Mutating a nanobody against a Xanthomonas DUF6881 protein

The starting design was a 125-residue nanobody set against a DUF6881 domain-containing protein from Xanthomonas, or possibly one domain of it. All structures and outcomes here came from a predictive model and were not tested experimentally.

Target: MKYIDVEWKHQNIDEPTRLVLELDHHRCEIRKLEFFLDGKVGFATRHINSPGTELSSTAIPPLAEVNQSSEFNGVCISAQIFESLWAAHAPVKA

Starting nanobody: DVQLVESGGGLVQPGGSLRLSCAASGRTSSIFYMGWFRQAPGKEREFVVAIYGGGRIVDAVSLEGRFTISRDNAKNTVYLQINSLRPEDTAVYYCASQLESEDGDDDDDDYIQYWGQGTLVTVSS

In silico complex, binder last:
């Protein structure tokens, strides 16, 4: 399992400015948090999601590739950091 | 291995400020990030903030900028500045660090996490 935290620099209220992802070994999303400019937090799992947030069917490129664009700044995070963020913002405990 | 030693905890009044320090020793050149978790009485340990080698700061959104991390690379030390302290900030604050996997070139799903022993912050109401 891999865990990443990706900042997305933009001013669009309808898109997340931060994505916190759990990825499988094919880099496909398993759990997702999306943080928005207005303070909303969306979540998604394979079975349940908040309105407006859902898992992508597309694998996430390696972070080196993502970070080539100046609008993104992603890092790998520990499972401990991911689970703490998940517990704070998702209504379903993992 | 890395050893982490926190200092700077204490008793403060609501609205006050406090600066915590965490000094790292040992295999410090392999450190991937340094940061802070906290554990309030009766609660699970929660993430506060971390700084990564490239300068990226990762934080818990619920802290709304009251917690600022900084780093002194010459001393292998990070600081947590806590402003506008509230009673709910009362907790044991733990320094945390992660080392890069040395021989997991193609497998980056595990990083070894290290913890300090913690420093207590008490905010009296």
């Amino acid at each position: 399992m891999k865990y990443i935290d990706v900042e997305w620099k933009h001013q669009n209220i309808d898109e997340p400015t931060r994505l916190v992802l759990e990825l499988d070994h094919h880099r496909c999303e398993i759990r997702k948090l999306e943080f928005f400019l207005d303070g909303k937090v969306g979540f998604a799992t394979r079975h349940i999601n908040s309105p407006g947030t859902e898992l992508s069917s597309t694998a996430i490129p390696p972070l080196a590739e993502v970070n080539q664009s100046s609008e993104f700044n992603g890092v790998c995070i520990s499972a401990q950091i991911f689970e703490s963020l998940w517990a704070a913002h998702a209504p379903v405990k993992a | 291995d890395v050893q982490l030693v926190e200092s700077g905890g204490g008793l403060v009044q609501p609205g006050g400020s406090l600066r915590l320090s965490c000094a790292a020793s040992g295999r410090t050149s392999s450190i991937f990030y340094m940061g802070w978790f906290r554990q309030a009485p009766g609660k699970e340990r929660e993430f506060v903030v971390a700084i990564y080698g490239g300068g990226r700061i990762v934080d818990a959104v619920s802290l709304e900028g009251r917690f600022t991390i900084s780093r002194d690379n010459a001393k292998n030390t990070v600081y947590l500045q806590i402003n506008s302290l509230r009673p709910e900030d009362t907790a044991v604050y733990y320094c945390a660090s992660q080392l890069e996997s040395e021989d997991g070139d193609d497998d980056d799903d595990d990083y070894i996490q290290y913890w300090g022993q913690g420093t207590l912050v008490t905010v009296s109401s």

Numbering runs sequentially along each chain, without an antibody scheme. The nanobody's CDR2 lay against the target's strands, with Tyr52 on the Val75 to Ile77 stretch, Val58 on Asp5 and Ile77, and salt bridges from Arg56 to Asp5 and Glu7 and from Asp59 to Arg18. Its Tyr33 and framework residues Phe37 and Phe47 covered a target helix around Ile81, while CDR3 reached the target's N-terminus, Ser78 and Gln80. Each candidate was made from the best design so far, the incumbent, and compared with it.

The first candidate carried Arg56→Val + Gln113→His, and predicted affinity fell sharply. In CDR2, Arg56 had formed salt bridges with the target's Asp5 and Glu7 and hydrogen bonds to the backbone of Asp5 and Asn73. Short, nonpolar valine only packed against Val75. His113 stayed on the target's Ser78 and Gln80, so position 56 seemed the likelier cause.

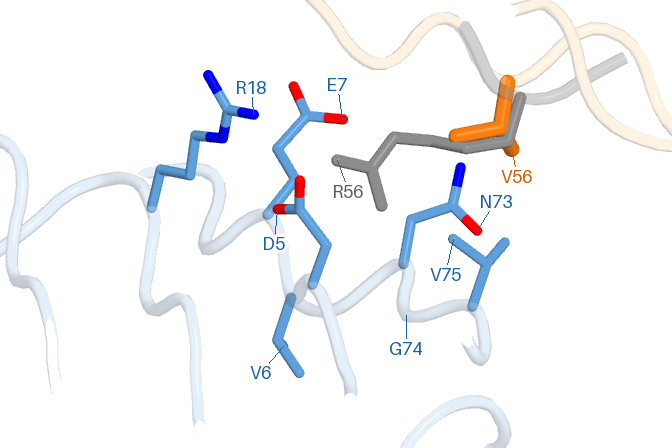
Arg56→Val near the target's Asp5, Glu7 and Val75, with the old side chain gray, the new one orange and target residues blue. Here and below, any dashes link polar atoms that lie close in one sampled model; a bond that most other predictions lack is treated as absent in the text.

Tyr52→Thr + Val58→Trp was predicted to bind far more weakly. Threonine gave up the ring that lay along the target's Val75, Cys76 and Ile77, and tryptophan may have been too bulky for valine's place against Asp5. The model found no convincing placement for the nanobody, leaving both explanations tentative.

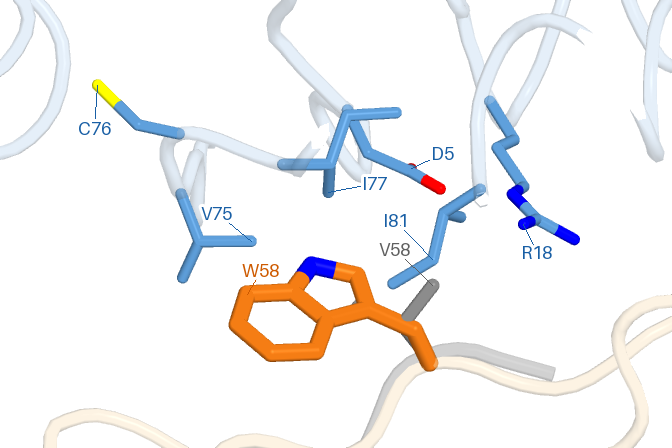
Val58→Trp laid onto the earlier pose, near the target's Asp5, Arg18 and Ile77.

With Tyr111→Asp + Gln113→Met, both in CDR3, predicted affinity held steady. Tyr111 had no consistent contact, and aspartate only grazed the target's Ala79 and Gln80. Met113 lost glutamine's hydrogen bond to the target's Ser78 but still packed on Gln80, suggesting that bond was dispensable.

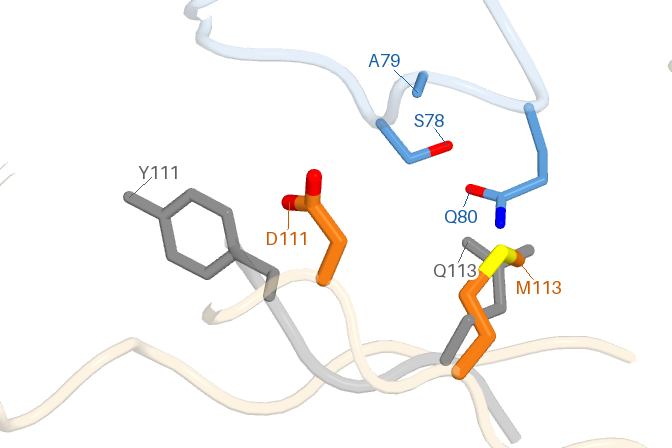
Gln113→Met and Tyr111→Asp beside the target's Ser78, Ala79 and Gln80.

Phe32→Leu + Arg56→Tyr was expected to hurt. In CDR1, leucine hardly reached the target's Cys76, where phenylalanine had packed. Tyr56 lay across the target's Glu7, Asn73 and Val75, but its neutral ring could not reproduce arginine's salt bridges. Asp107 picked up a contact with the target's His25, evidently too little to compensate.

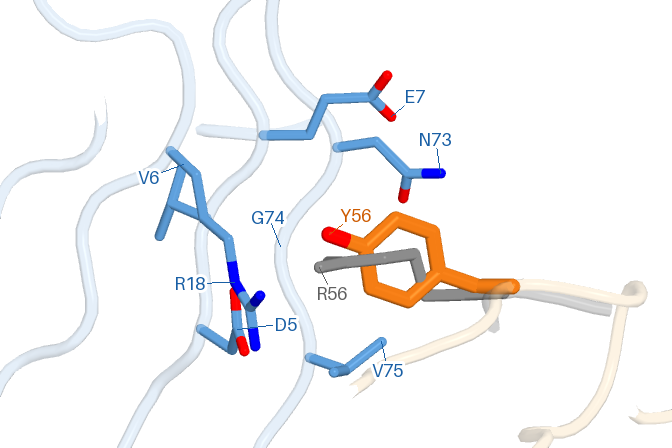
Arg56→Tyr near the target's Glu7, Asn73 and Val75.

Glu100→Arg + Gly104→Asp left predicted affinity about where it was. Neither CDR3 position had held the target steadily. Afterwards Arg100 still did not, and Asp104 merely brushed the target's Lys2, so the new charges had little to act on.

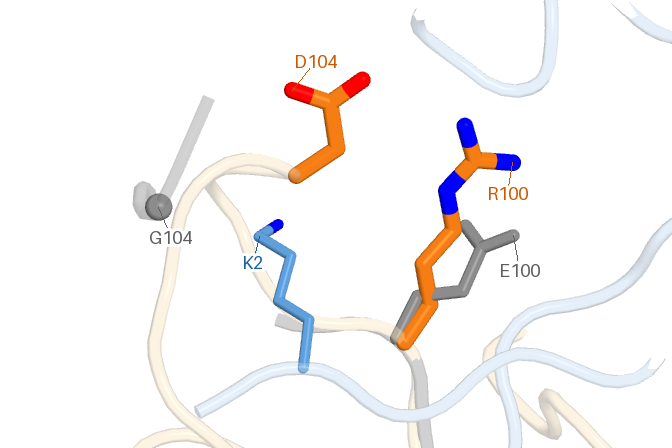
Gly104→Asp and Glu100→Arg with the target's Lys2, the old binder laid onto the new pose.

For Phe32→Asp + Ser101→Arg, predicted affinity increased, and this candidate became the incumbent. The mutated residues' contacts did not explain why. Asp32 lost most of phenylalanine's packing on the target's Cys76, and Arg101, replacing a serine with no steady contact, sat near the like-charged Lys2 of the target. Neither mutation could be credited alone.

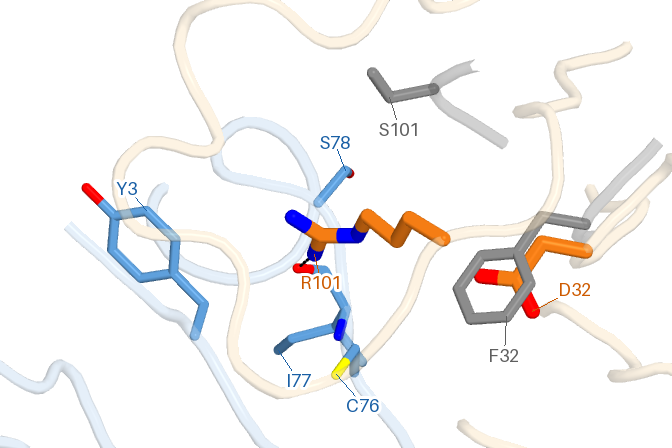
Phe32→Asp and Ser101→Arg near the target's Tyr3, Cys76, Ile77 and Ser78.

Val58→Tyr + Asp103→Phe brought a large fall in predicted affinity, and no reliable pose emerged. In the incumbent, Asp103 had formed a salt bridge with the target's Arg27 and a hydrogen bond to the Leu63 backbone, which a phenyl ring cannot offer. Tyrosine also put an aromatic group in valine's spot against the target's Asp5, and may have crowded it.

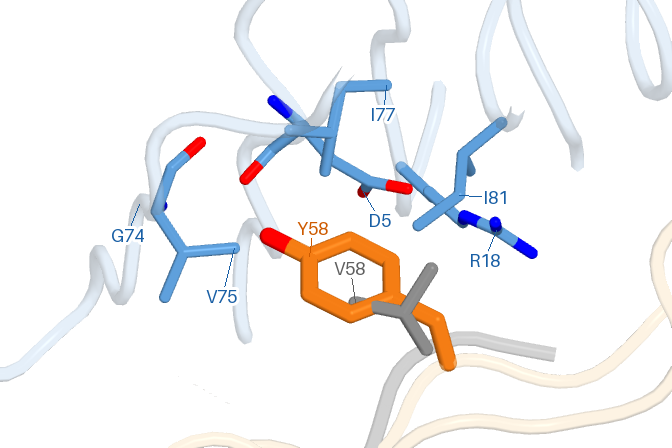
Val58→Tyr laid onto the earlier pose, near the target's Asp5, Arg18 and Ile77.

Gly104→Asp + Tyr111→Asp made no appreciable difference to predicted affinity. Glycine had skimmed the target's Lys2 and Arg27, aspartate skimmed only Lys2, and position 111 stayed unengaged. Extra negative charge seemed to achieve little without a well-placed partner.

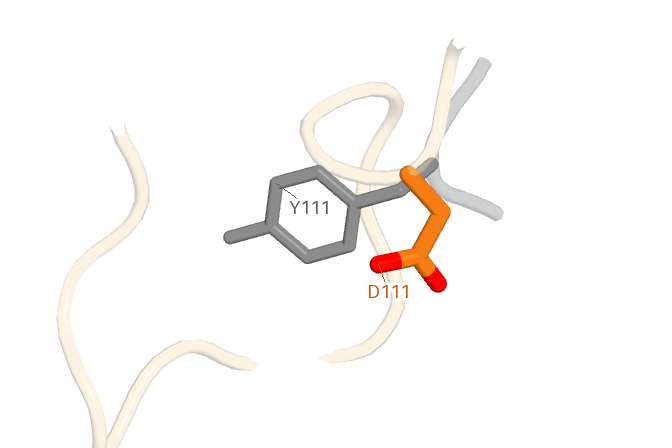
Tyr111→Asp, with no target residue close enough to be drawn.

Asp103→Gln + Asp106→Glu was predicted to bind about as tightly as the incumbent. Gln103 let go of the target, but Glu106, where aspartate had only grazed the target's Met1, took over the Arg27 salt bridge and the contacts with Leu63 and Cys76. The acidic CDR3 apparently could supply that carboxylate from more than one position.

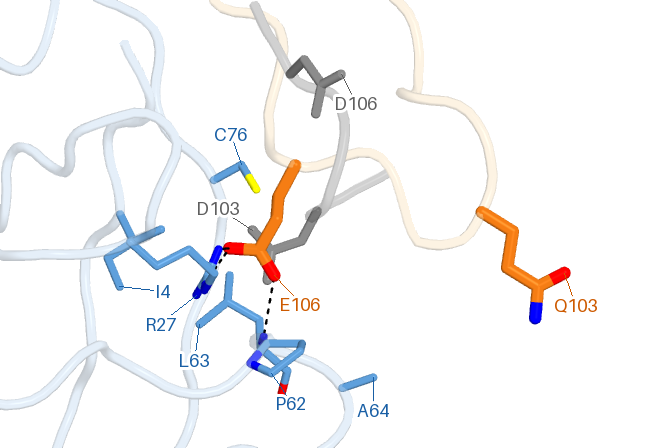
Asp106→Glu and Asp103→Gln near the target's Arg27, Leu63 and Cys76, the old binder laid onto the new pose.

Predicted affinity was essentially unchanged by Tyr52→Leu + Asp59→Ser. Leu52 still packed on the target's Val75 but lost the hydrogen bond to Cys76. Ser59 kept a backbone hydrogen bond to the target's Arg18 without the salt bridge. The nanobody shifted and gained hydrogen bonds to the target's Met1, Ser78 and Ala79, which may have offset the losses.

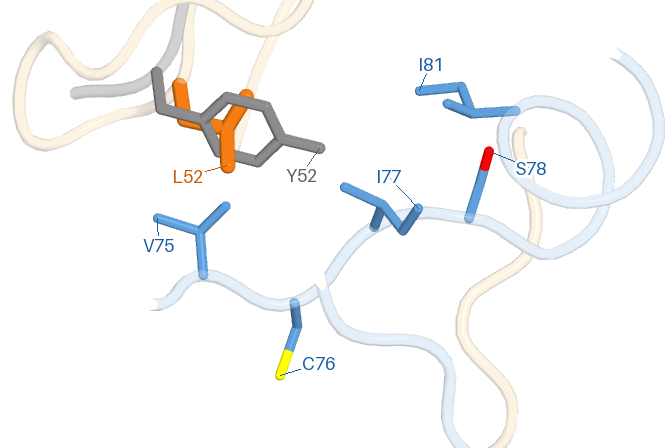
Tyr52→Leu beside the target's Val75, Cys76 and Ile77.

Tyr52→Val + Arg56→Gly was expected to hurt badly. Val52 retained contact with the target's Val75, but glycine left nothing to do arginine's work. The pose moved, and Val58 came off the target's Asp5. Since a smaller residue at 52 had been tolerated before, the missing arginine was the stronger suspect.

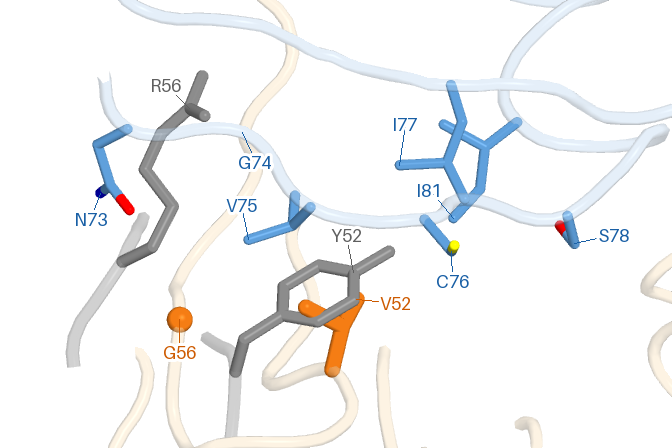
Arg56→Gly and Tyr52→Val near the target's Asn73, Val75 and Cys76.

Arg101→Lys + Gly104→Asp had a neutral effect on predicted affinity. Where arginine had sat near the target's Lys2, lysine lightly touched Cys76 and Ile77, and position 104 remained peripheral. Asp108 gained a salt bridge to the target's Lys2, with no net benefit.

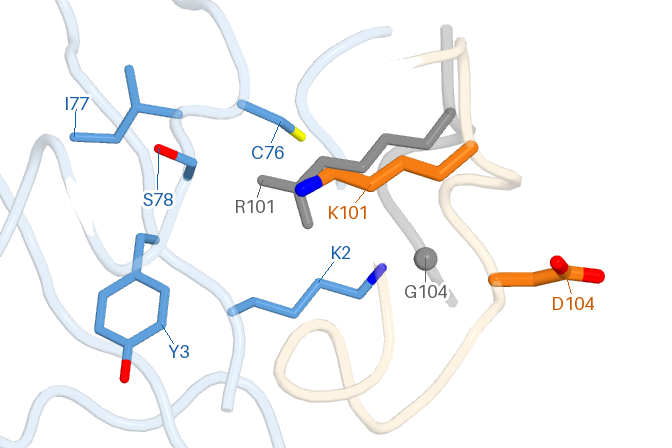
Arg101→Lys and Gly104→Asp near the target's Lys2, Cys76 and Ile77.

With Gln98→Leu + Arg101→Ile, predicted affinity again stayed level. Leu98 in CDR3 brushed the target's Ile77 as well as the Ser78 that glutamine had grazed, and Ile101 found no lasting contact. Tyr33 gained a hydrogen bond to the target's Ser78, and Tyr111 packed on Cys76. In this setting, a positive charge at 101 appeared unnecessary.

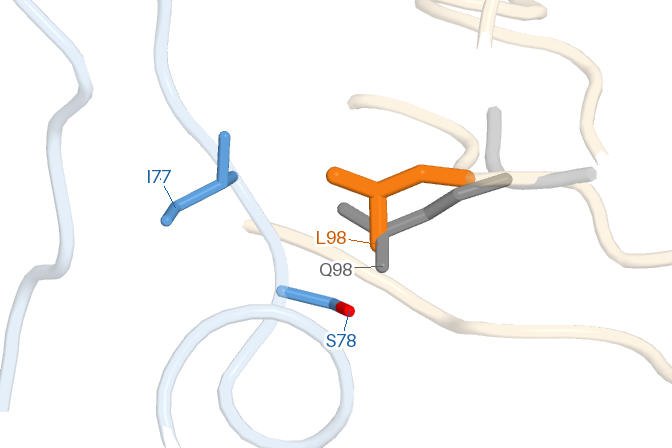
Gln98→Leu beside the target's Ile77 and Ser78.

Predicted affinity decreased with Arg56→Lys + Asp106→Val. Lysine kept the charge, forming a salt bridge with the target's Glu7 and a hydrogen bond to the Asn73 backbone, but it lost Asp5. Its single amino group probably could not span the partners that arginine's broad guanidinium reached. Val106 gave up only a faint touch on the target's Met1.

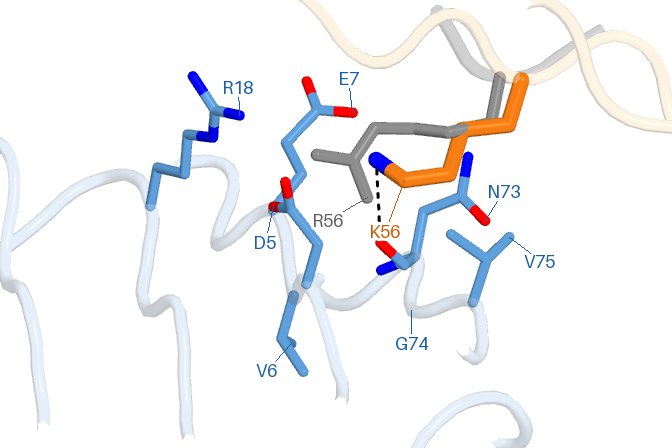
Arg56→Lys near the target's Asp5, Glu7 and Asn73.

Arg56→Asn + Asp59→Gln was predicted to bind much more weakly. Asparagine, though polar, is short and neutral, and it only packed on the target's Val75. Gln59 kept its backbone hydrogen bond to the target's Arg18 but lost the salt bridge, and Val58 left Asp5. Serine at 59 had been tolerated, which pointed again to position 56.

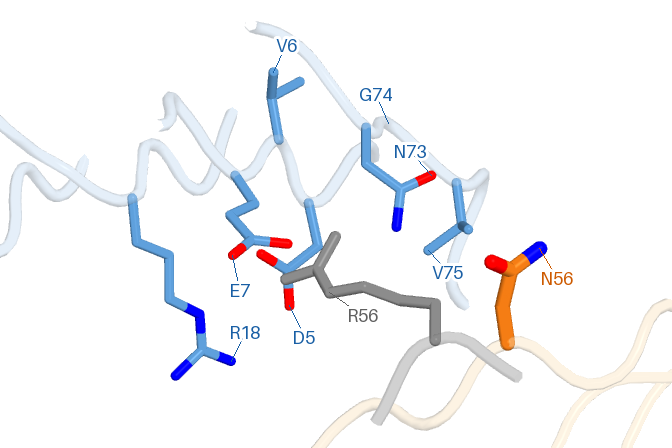
Arg56→Asn near the target's Asp5, Asn73 and Val75.

Arg56→Leu + Asp108→Gln lowered predicted affinity steeply. Leucine packed on the target's Val75 and left the acidic Asp5 without its charged partner. In CDR3, Asp108 had paired backbone to backbone with the target's Met1 and rested on Tyr3, whereas glutamine scarcely touched Lys2. Both losses could have contributed.

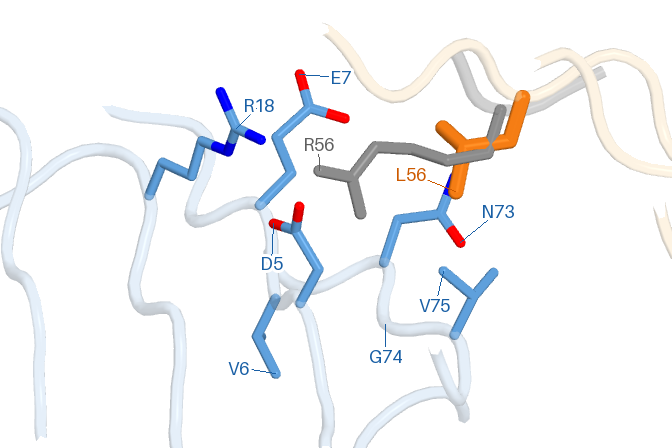
Arg56→Leu near the target's Asp5, Glu7 and Val75.

Tyr33→Trp + Gln113→Met was predicted to bind far more tightly and became the incumbent. In CDR1, Trp33 packed on the target's Ile81 as tyrosine had, with a larger ring that may cover it better. Met113 traded the hydrogen bond to the target's Ser78 for packing on it, and stayed on Gln80. Elsewhere, Gln98, Arg101 and Asp106 settled against the target's Ser78, Cys76 and Lys2, respectively. Met113 had been neutral in an earlier pairing, hinting at tryptophan, but neither was tested alone.

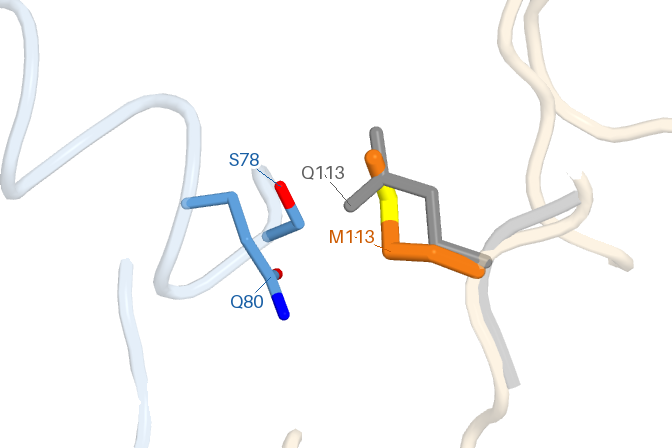
Gln113→Met beside the target's Ser78 and Gln80.

With Arg56→Gly + Val58→Tyr, predicted affinity fell a long way. The model could not settle on a pose, so there were no new contacts to read. Both old residues had met the target's Asp5, and removing the charged one while enlarging the other plausibly disrupted that patch.

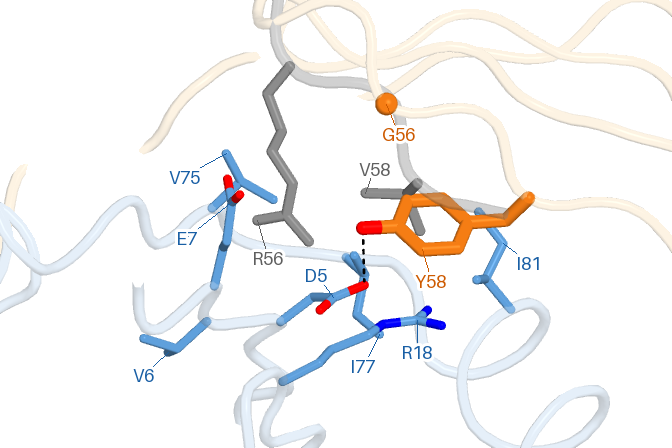
Arg56→Gly and Val58→Tyr laid onto the earlier pose, near the target's Asp5, Glu7 and Val75.

The best design overall carried Phe32→Asp + Tyr33→Trp + Ser101→Arg + Gln113→Met. It had a confidently modelled interface and was predicted to bind far more tightly than the starting nanobody.

Final nanobody: DVQLVESGGGLVQPGGSLRLSCAASGRTSSIDWMGWFRQAPGKEREFVVAIYGGGRIVDAVSLEGRFTISRDNAKNTVYLQINSLRPEDTAVYYCASQLEREDGDDDDDDYIMYWGQGTLVTVSS

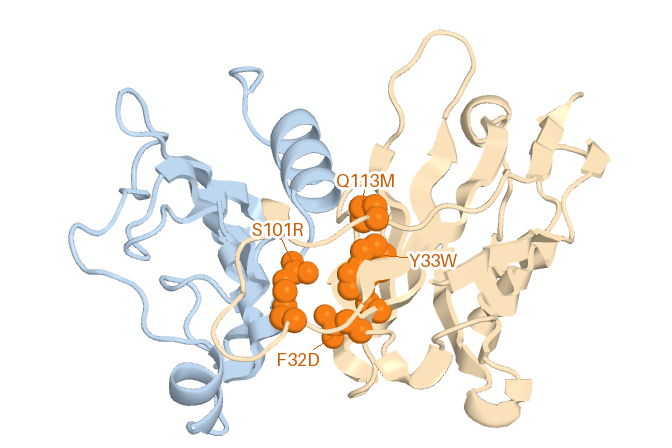
The whole final complex, with the target pale blue, the binder pale orange and side chains that differ from the start as orange spheres.

Most consistently, the predictions favored arginine at binder position 56, pairing with the target's Asp5 and bonding to the backbone there and at Asn73. Every candidate that replaced it lost predicted affinity, less severely with lysine or tyrosine, though each carried a second mutation. They also favored keeping a compact valine at 58, since every candidate with an aromatic there lacked a credible pose. Binder positions 52 and 59 looked more forgiving, with leucine and serine tolerated together.

Over the target's Gln80, Ile81 and Leu85, the predictions favored broad hydrophobic cover from the binder's Trp33 and Met113 alongside Phe37 and Phe47. Those phenylalanines, like Val61 on the target's Phe35, were never varied. In CDR3, the best model placed Asp106 against the target's Lys2 and Arg27, and Asp107 and Asp108 against the Met1 backbone, while added charge at binder positions 100, 104 and 111 brought no predicted gain. The changes to avoid, on this evidence, were losing Arg56 and adding bulk at 58.